# Designing an antibody Fv against a Ner winged helix-turn-helix protein

The target is a Ner winged helix-turn-helix DNA-binding domain-containing protein from Gammaproteobacteria.

Target sequence: MMQQDWQSADIIAALKKRGTLLTAVSRNAGLASSTLTNALNRRWPKGERLIAEALGIAPEQIWPSRYR

Starting Fv, with VH and VL each numbered sequentially: VH: QVQLVQSGAEVKKPGSSVKVSCKASGGTYKYNRTGWVRQAPGQGLEWVGSVVTYDGDTNYARKFQGRVTITADKSSNIAYMELTSLRFEDTAVYYCARREYKPSPSGILLLTSGMDVWGQGTTVTVSS VL: QSALTQPPSASGSPGQSVTISCTGTYNDVGLLNFISWYQQHAGKVPKLMIFEVSKRPSGVPDRFSGSKSGNTASLTVSGLQAEDEADYYCSSQVNGGRFFVFGGGTKLTVL

The predicted pose of the binder on its target:
Amino acid sequence: MMQQDWQSADIIAALKKRGTLLTAVSRNAGLASSTLTNALNRRWPKGERLIAEALGIAPEQIWPSRYR
Amino acid sequence: QVQLVQSGAEVKKPGSSVKVSCKASGGTYKYNRTGWVRQAPGQGLEWVGSVVTYDGDTNYARKFQGRVTITADKSSNIAYMELTSLRFEDTAVYYCARREYKPSPSGILLLTSGMDVWGQGTTVTVSS
Amino acid sequence: QSALTQPPSASGSPGQSVTISCTGTYNDVGLLNFISWYQQHAGKVPKLMIFEVSKRPSGVPDRFSGSKSGNTASLTVSGLQAEDEADYYCSSQVNGGRFFVFGGGTKLTVL
């Protein structure tokens, strides 16, 4: 079964369900609050891993198209 | 189930270097991060640094910056920690440890956060 | 000095409950829920007992529980047994799991 990339809204909602925000994940990583938004828009393997780890799943489960 | 097996004990002189290996067997996810934690006799746990075996992404604790090099060989699934300019206070047990991604019934790989797999430890003794 | 502060020792009698605290900064403890607890018996490797503040790995009995309030995380061991005598470390994941901070450890004695 082909999996599709998550929508940005679904990523943000999933973070909220875990009691956090994309900005908090970014700041915890030592980045500016808005920096992880770049991973939503473009390939950025390290930013993708930061978001995925906060969600507790592998990044290719969120962005299958970016990992083939 | 993943297992981490470390290289054997080392006795070193001050000023020398040591390189400890950590071979992973099992495990299903190529971007697993291997962390290094040390424990001096009678002391607590102390973070040294980490590496993602597949792409070499590394991080070092500030205390060890400049003296530690953490590397990996993705073809053999071995991580290495090298500590140079050894001092008496570097005498410790050095552990490798991982948080593992595990399959779920839905096919999603779940991260069991926290270090749930530990190597057996490698004792490094620095003495003259 | 540890970034996370734990009492150096704790004790209880068999069957009692003991709580071990772990206090840090907002960034290390309060902001995210990536607090873990490890048990280490003398001469043995650490074992993960609690992750994500309050979750137990498979095989860890439910008499081990975790919680957090503000910048303080807590491990509670209820129904204390002789084999619970060990060192206990809290830990926080920072920098997206690339870096971990540890507490100084608490020696739990079963009287």

Every structure and binding effect described here is computed, and none has been measured.

## CDR-H1, CDR-H2 and CDR-L3

Round 1 pairs VH Y29I with VL G97K, and predicted affinity falls. VH Y29, in CDR-H1, lies against target A58 and E60 and hydrogen bonds to E60, while VL G97, in CDR-L3, only grazes target E53. Isoleucine gives up both ring and hydroxyl, but the variant has no reliable pose, so neither substitution can be singled out.

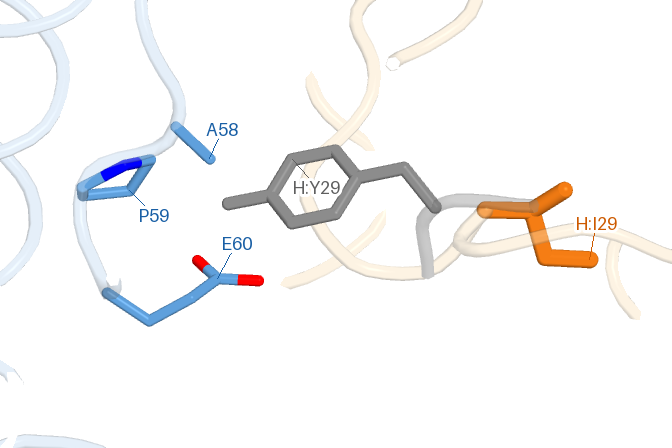
VH Y29I near target A58, P59 and E60, with the old side chain gray, the new one orange and target residues blue. Throughout, dashed lines are the polar contacts of just the one model drawn; the text goes by what most predictions agree on, which may be fewer bonds.

With VH Y31F/D55K in round 2, predicted affinity again falls. VH Y31 makes only glancing contact with target R49 and Y67, but VH D55, in CDR-H2, forms a salt bridge with R49. The model cannot place this variant with confidence. A lysine facing that arginine is the likelier problem, though the lost hydroxyl may contribute.

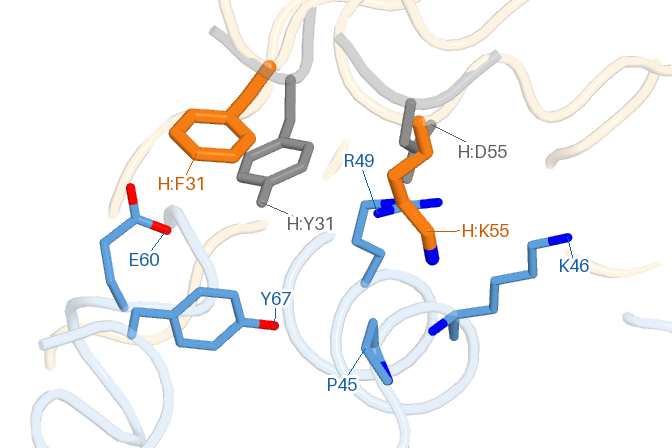
VH Y31F/D55K laid onto the baseline pose, near target K46, R49, E60 and Y67.

Round 3 tries VL Q93K/G97K and lowers predicted affinity. Both original residues brush target E53, and VL Q93 also brushes target N28. Lysines might seem suited to a nearby glutamate, yet no dependable pose emerges, perhaps because the same target helix carries K46 and R49. The starting design remains the baseline.

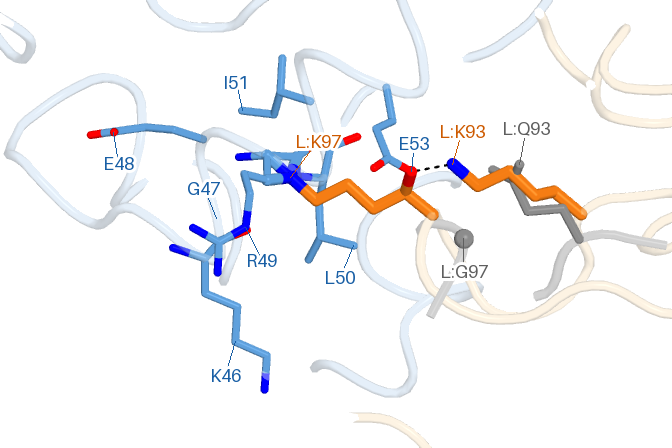
VL Q93K/G97K near target K46, R49, L50 and E53.

## The light chain at target R18 and N28

In round 4, VL F34Y/G96N raises predicted affinity sharply. In CDR-L1, F34 rested on target A54, whereas Y34 lies against target R18 and hydrogen bonds to it. In CDR-L3, G96 hardly reached the target, whereas N96 hydrogen bonds to target T20 and N28 and packs against V25 and A54. A small amide seems well matched to this mix of polar groups and small hydrophobic side chains.

The pose also shifts. Target E53 trades its salt bridge with VH R99 for one with VH R33 and loses contact with VH L111. VH Y31 meets target P59, VH V52 meets target R49, and VL L31 leaves target A24. The gain belongs to the pair and this rearrangement together, and both substitutions enter the baseline.

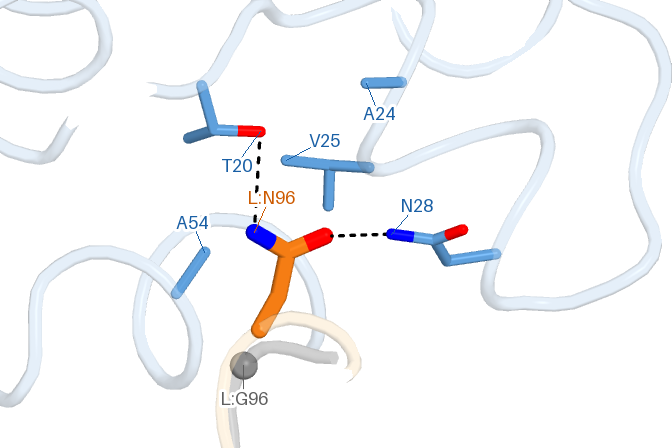
VL G96N among target T20, A24, V25, N28 and A54, with the old binder laid onto the new pose.

## Contacts with target R49 and A58

Round 5 makes VH D55E alone, and predicted affinity falls steeply. The aspartate packs against target K46 and R49 and keeps its salt bridge with R49; with glutamate, the pose becomes uncertain. Since the charge is unchanged, the site probably needs the carboxylate at the shorter reach of aspartate.

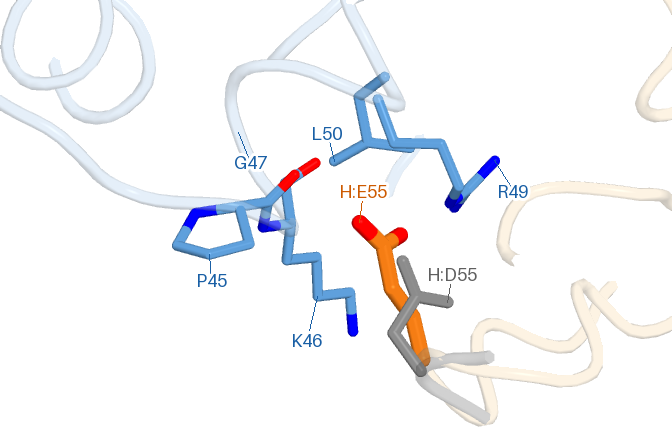
VH D55E laid onto the baseline pose, near target P45, K46, R49 and L50.

VH D55E/L109Y, in round 6, also brings a large fall in predicted affinity. VH L109, in CDR-H3, sits on target A58 and shares a backbone hydrogen bond with it. The variant has no trustworthy pose, but VH D55E does that much unaided, so this says little about the tyrosine.

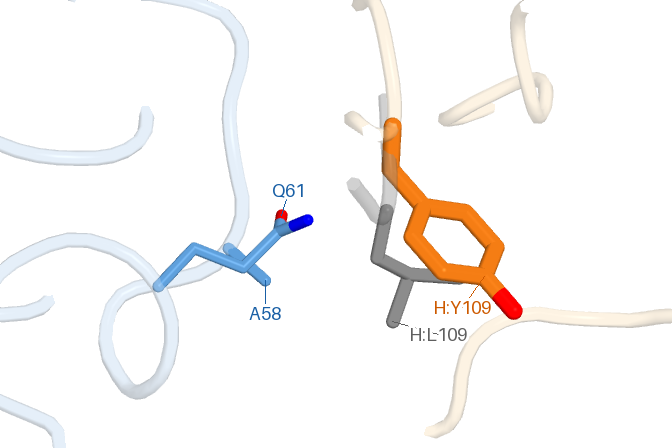
VH L109Y beside target A58 and Q61.

Round 7 combines VH L109Y with VL N33Q, and predicted affinity rises. The tyrosine gives up the leucine's hold on target A58 and only skims G56, I57 and Q61. VL N33 had no persistent contact, but the longer glutamine reaches the backbone of target K17 and leans on R18. VH Y31 also gains packing and a hydrogen bond with target E60. These new contacts plausibly outweigh the loss, though the credit cannot be divided. Both substitutions are kept.

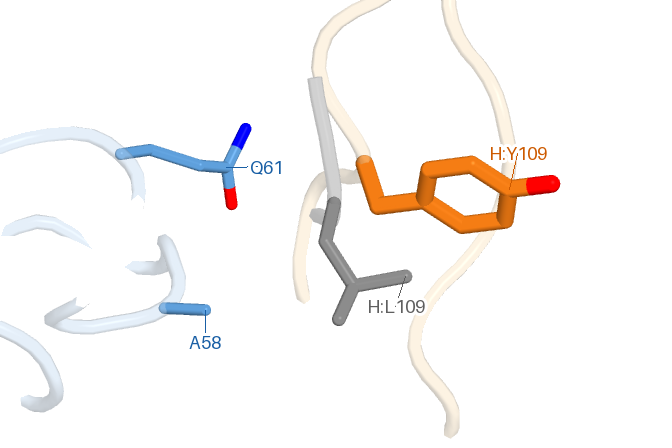
VH L109Y with target A58 and Q61.

Predicted affinity rises again with VH Y29W in round 8. The tyrosine touched target A58 and hydrogen bonded to E60; tryptophan loses that bond but spreads across A58, E60 and Q61. VH D57 also picks up contact with target K46. With only one substitution made, the gain is the tryptophan's, and it suggests that broad ring coverage is worth more here than the hydroxyl. This becomes the baseline.

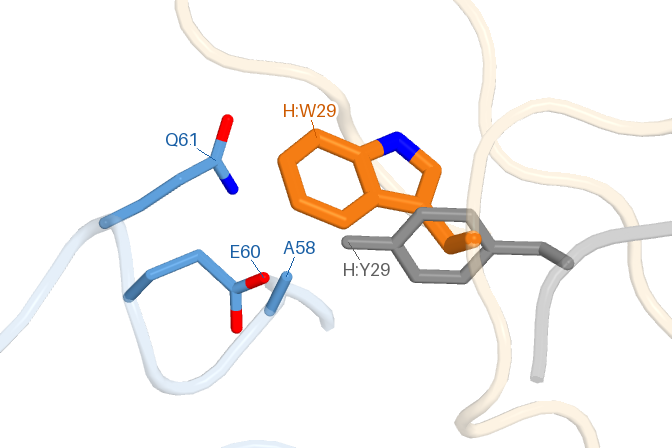
VH Y29W against target A58, E60 and Q61.

## CDR-L3 and the heavy-chain loops

In round 9, VH I108Q/VL N96H lowers predicted affinity. VH I108 packs against target I57 and Q61, while glutamine merely grazes W6 and Q61. VL H96 rests on target T20 and A54 but lacks the asparagine's hydrogen bonds. A new bond from VL N95 to target N28 does not make up the difference, and either substitution could be responsible.

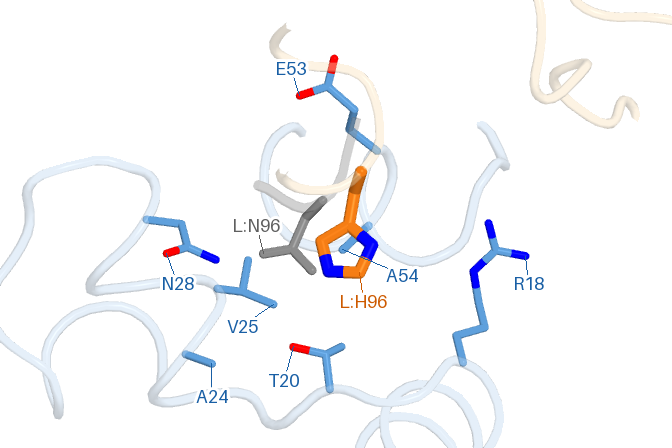
VL N96H near target T20, V25, N28 and A54.

Round 10 tests VH W29Y/V52L, and predicted affinity falls a long way. VH Y29 recovers its hydrogen bond to target E60 but covers only A58. VH V52 packed against target R49, which leucine scarcely reaches despite being larger. VH Y31 also loses its contacts with target A58 and E60. Undoing round 8 presumably explains part of the fall, and a poorer fit at R49 may add to it.

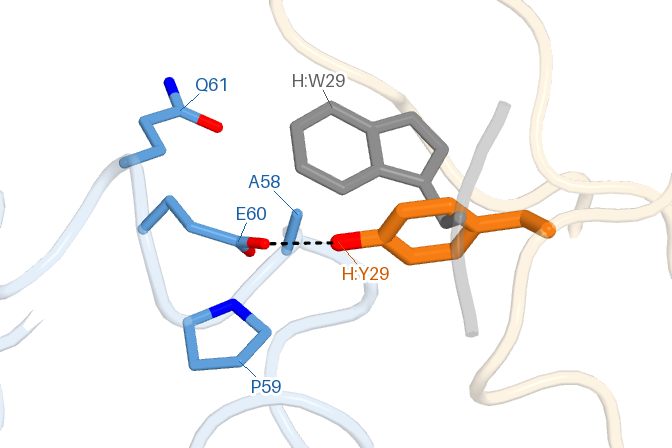
VH W29Y near target A58, P59, E60 and Q61.

For VL N95H/N96F, in round 11, predicted affinity falls. Histidine at VL 95 lies against target N28 much as asparagine did. VL F96 packs on target R18, T20 and A54, but cannot hydrogen bond to T20 or N28. Together with round 9, this suggests that a ring is a poor exchange for the amide, although neither round isolates that change.

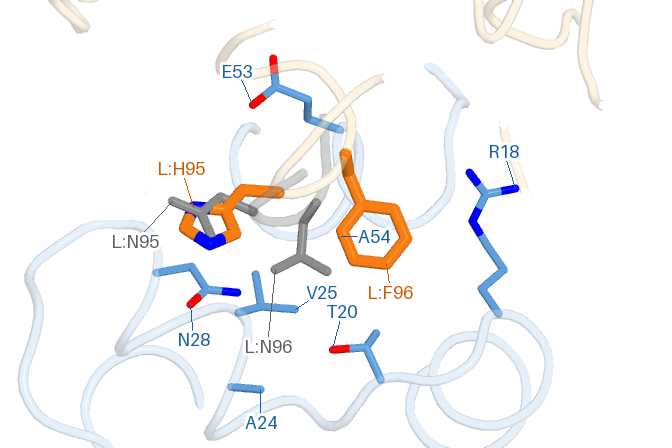
VL N95H/N96F near target R18, T20, N28 and A54.

Round 12 is VL Q93D alone, and the fall in predicted affinity is large. The glutamine only brushes target R18, and aspartate makes no lasting contact, so the local picture explains little. Farther away, VH Y31 loses target A58 and E60, while VH R99 regains its salt bridge with target E53. VL Q93 may help position the surrounding loops.

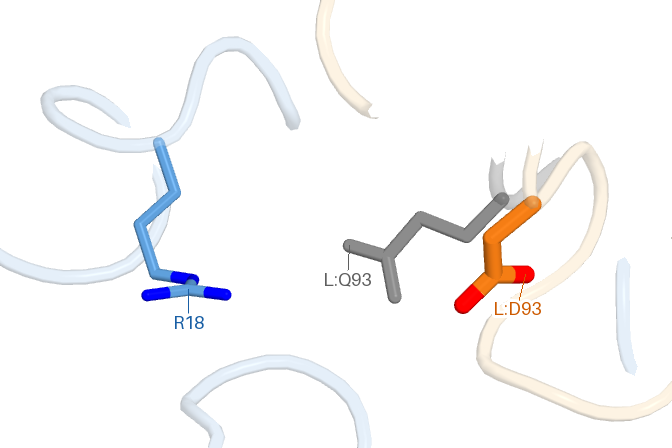
VL Q93D near target R18.

Predicted affinity falls in round 13 with VH I108V/VL N95S. Valine still meets target I57 and Q61, and serine still meets target N28. Both side chains are smaller and may bury less surface, but the contacts give no clear reason for the result.

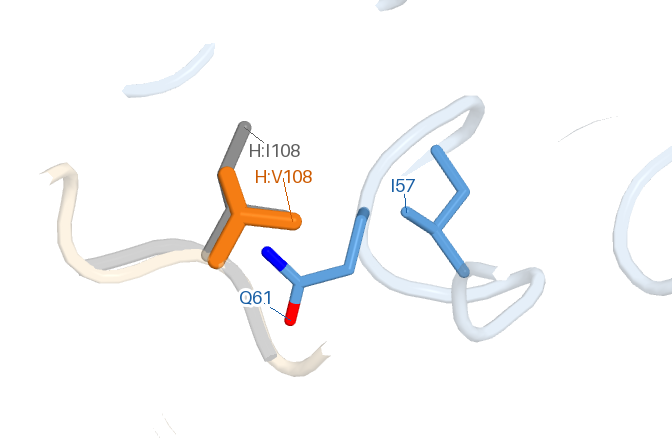
VH I108V beside target I57 and Q61.

With VL R98S in round 14, predicted affinity falls markedly. The arginine, in CDR-L3, hydrogen bonds to the backbone of target N28 and lies against A29. Serine, apparently too short, holds neither. VH D55 also loses its packing on target K46 and R49, suggesting that this arginine steadies the whole Fv on the target.

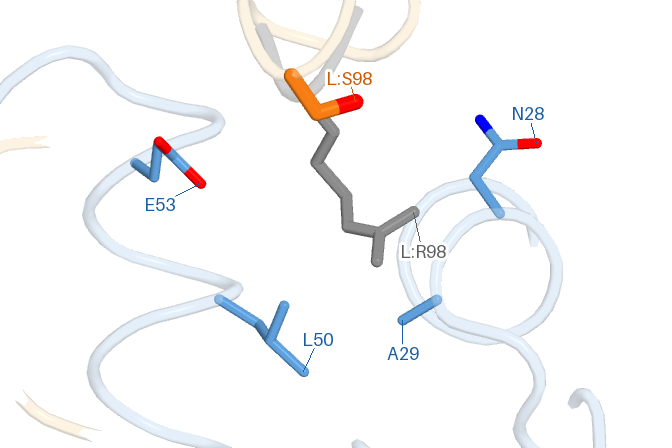
VL R98S near target N28, A29, L50 and E53.

## The heavy-chain aromatics and the base of CDR-H3

Round 15 introduces VH Y101H/I108A, and predicted affinity falls heavily. In the baseline, both CDR-H3 residues press on target I57, with VH Y101 also covering A58 and VH I108 reaching Q61. The variant cannot be placed reliably. Shrinking both side chains probably strips too much nonpolar cover from this loop of the target.

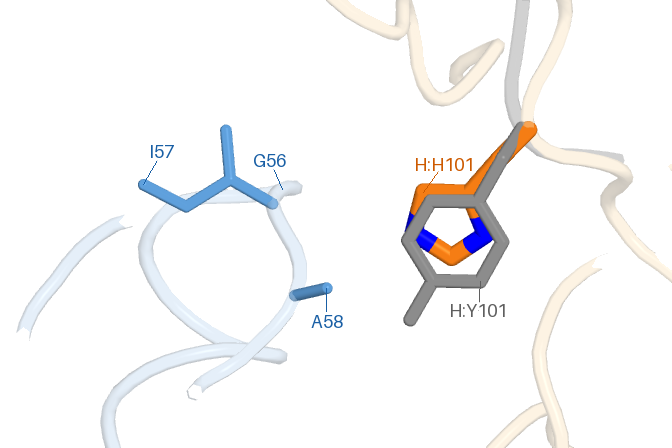
VH Y101H laid onto the baseline pose, near target G56, I57 and A58.

In round 16, VH W29Y/Y54I lowers predicted affinity. VH Y29 again offers packing on target A58 and a hydrogen bond to E60, and VH Y31 again loses packing on both. The ring of VH Y54 lay against target R49, a common partnership for arginine, but isoleucine hardly touches it. The fall is milder than in round 10, hinting that VH Y54I is tolerated better than VH V52L.

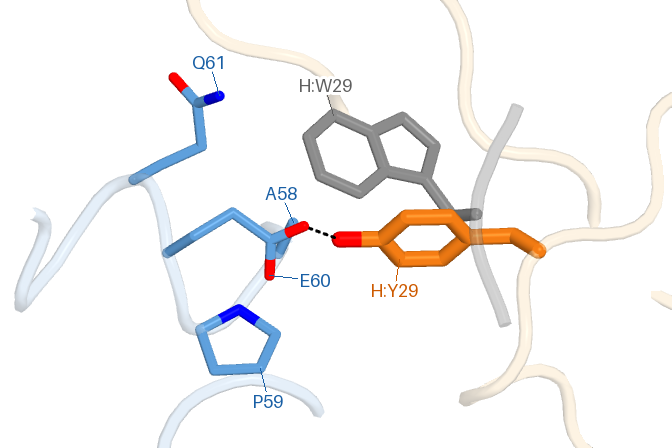
VH W29Y beside target A58, P59, E60 and Q61.

VH R99G, in round 17, causes a large fall in predicted affinity. The arginine's only notable interaction is a seemingly unfavorable approach to target R18, and glycine makes no stable contact, so the contacts do not account for the loss. Glycine may loosen the base of CDR-H3 or remove support between the loops.

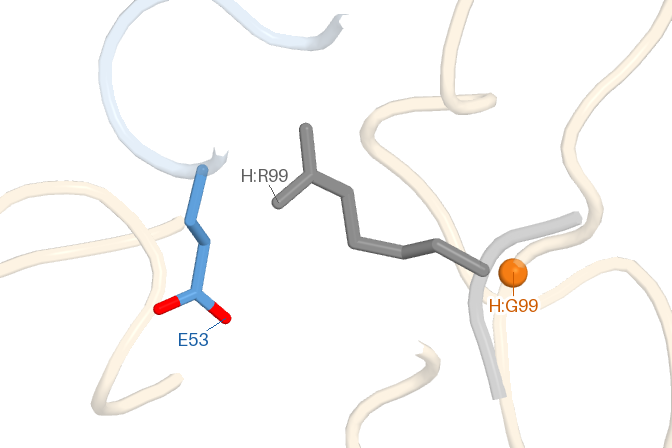
VH R99G near target E53.

Round 18 pairs VH Y31D with VL Y34W, and predicted affinity falls sharply. VH Y31 spans target R49, A58, P59 and E60 and hydrogen bonds to E60, while VL Y34 packs on target R18 and bonds to its backbone. No convincing pose remains. Aspartate would put a negative charge beside E60, and tryptophan would swap a hydroxyl for bulk, so either could be the cause.

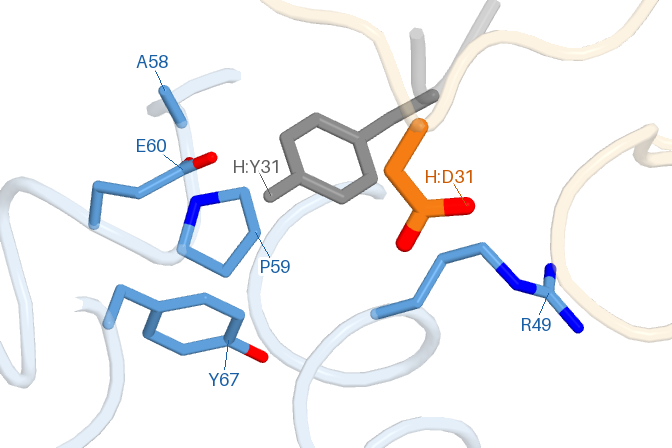
VH Y31D near target R49, A58, P59, E60 and Y67.

## The assembled interface

The best design is the round 8 baseline, carrying VH Y29W/L109Y and VL N33Q/F34Y/G96N. Its predicted affinity is far above that of the start, and its interface is modelled with confidence. In this model VH Y109 makes a backbone hydrogen bond to target Q61, while the VL Q33 contacts of round 7 are no longer steady.

Final sequence: VH: QVQLVQSGAEVKKPGSSVKVSCKASGGTWKYNRTGWVRQAPGQGLEWVGSVVTYDGDTNYARKFQGRVTITADKSSNIAYMELTSLRFEDTAVYYCARREYKPSPSGIYLLTSGMDVWGQGTTVTVSS VL: QSALTQPPSASGSPGQSVTISCTGTYNDVGLLQYISWYQQHAGKVPKLMIFEVSKRPSGVPDRFSGSKSGNTASLTVSGLQAEDEADYYCSSQVNNGRFFVFGGGTKLTVL

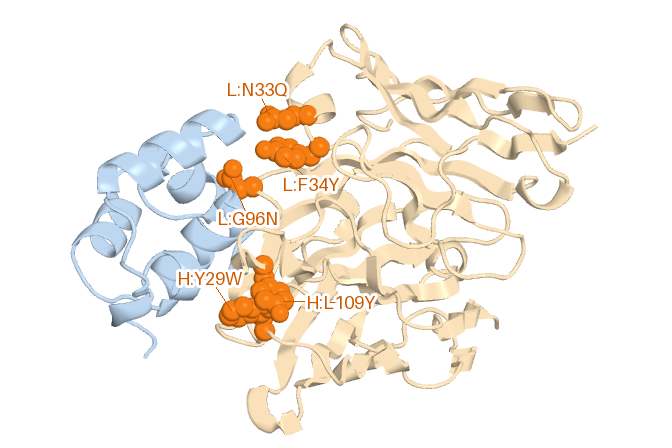
The whole final complex, with the target pale blue, the binder pale orange and side chains that differ from the start as orange spheres.

## What this target wants from a binder

Over target G56 to Q61, the predictions favor broad aromatic and nonpolar cover: tryptophan at VH 29, tyrosines at VH 31 and 101, and isoleucine at VH 108, with VH L111 pairing backbone to backbone with G56.

At target K46 and R49, they favor short acidic side chains, especially aspartate at VH 55, supported by VH D57 and by packing from VH V52 and Y54. VH R33 supplies the opposite charge for target E53.

From target R18 to A29, they favor well-placed hydrogen bonds: tyrosine at VL 34 for R18, asparagine at VL 96 for T20 and N28, and arginine at VL 98 for the N28 backbone.

The single substitutions argue against lengthening VH D55, shortening VL R98, or treating VL Q93 and VH R99 as dispensable because they touch so little. Less firmly, the pairs argue against added lysines in CDR-L3 or at VH 55, rings at VL 96, and smaller side chains over target I57.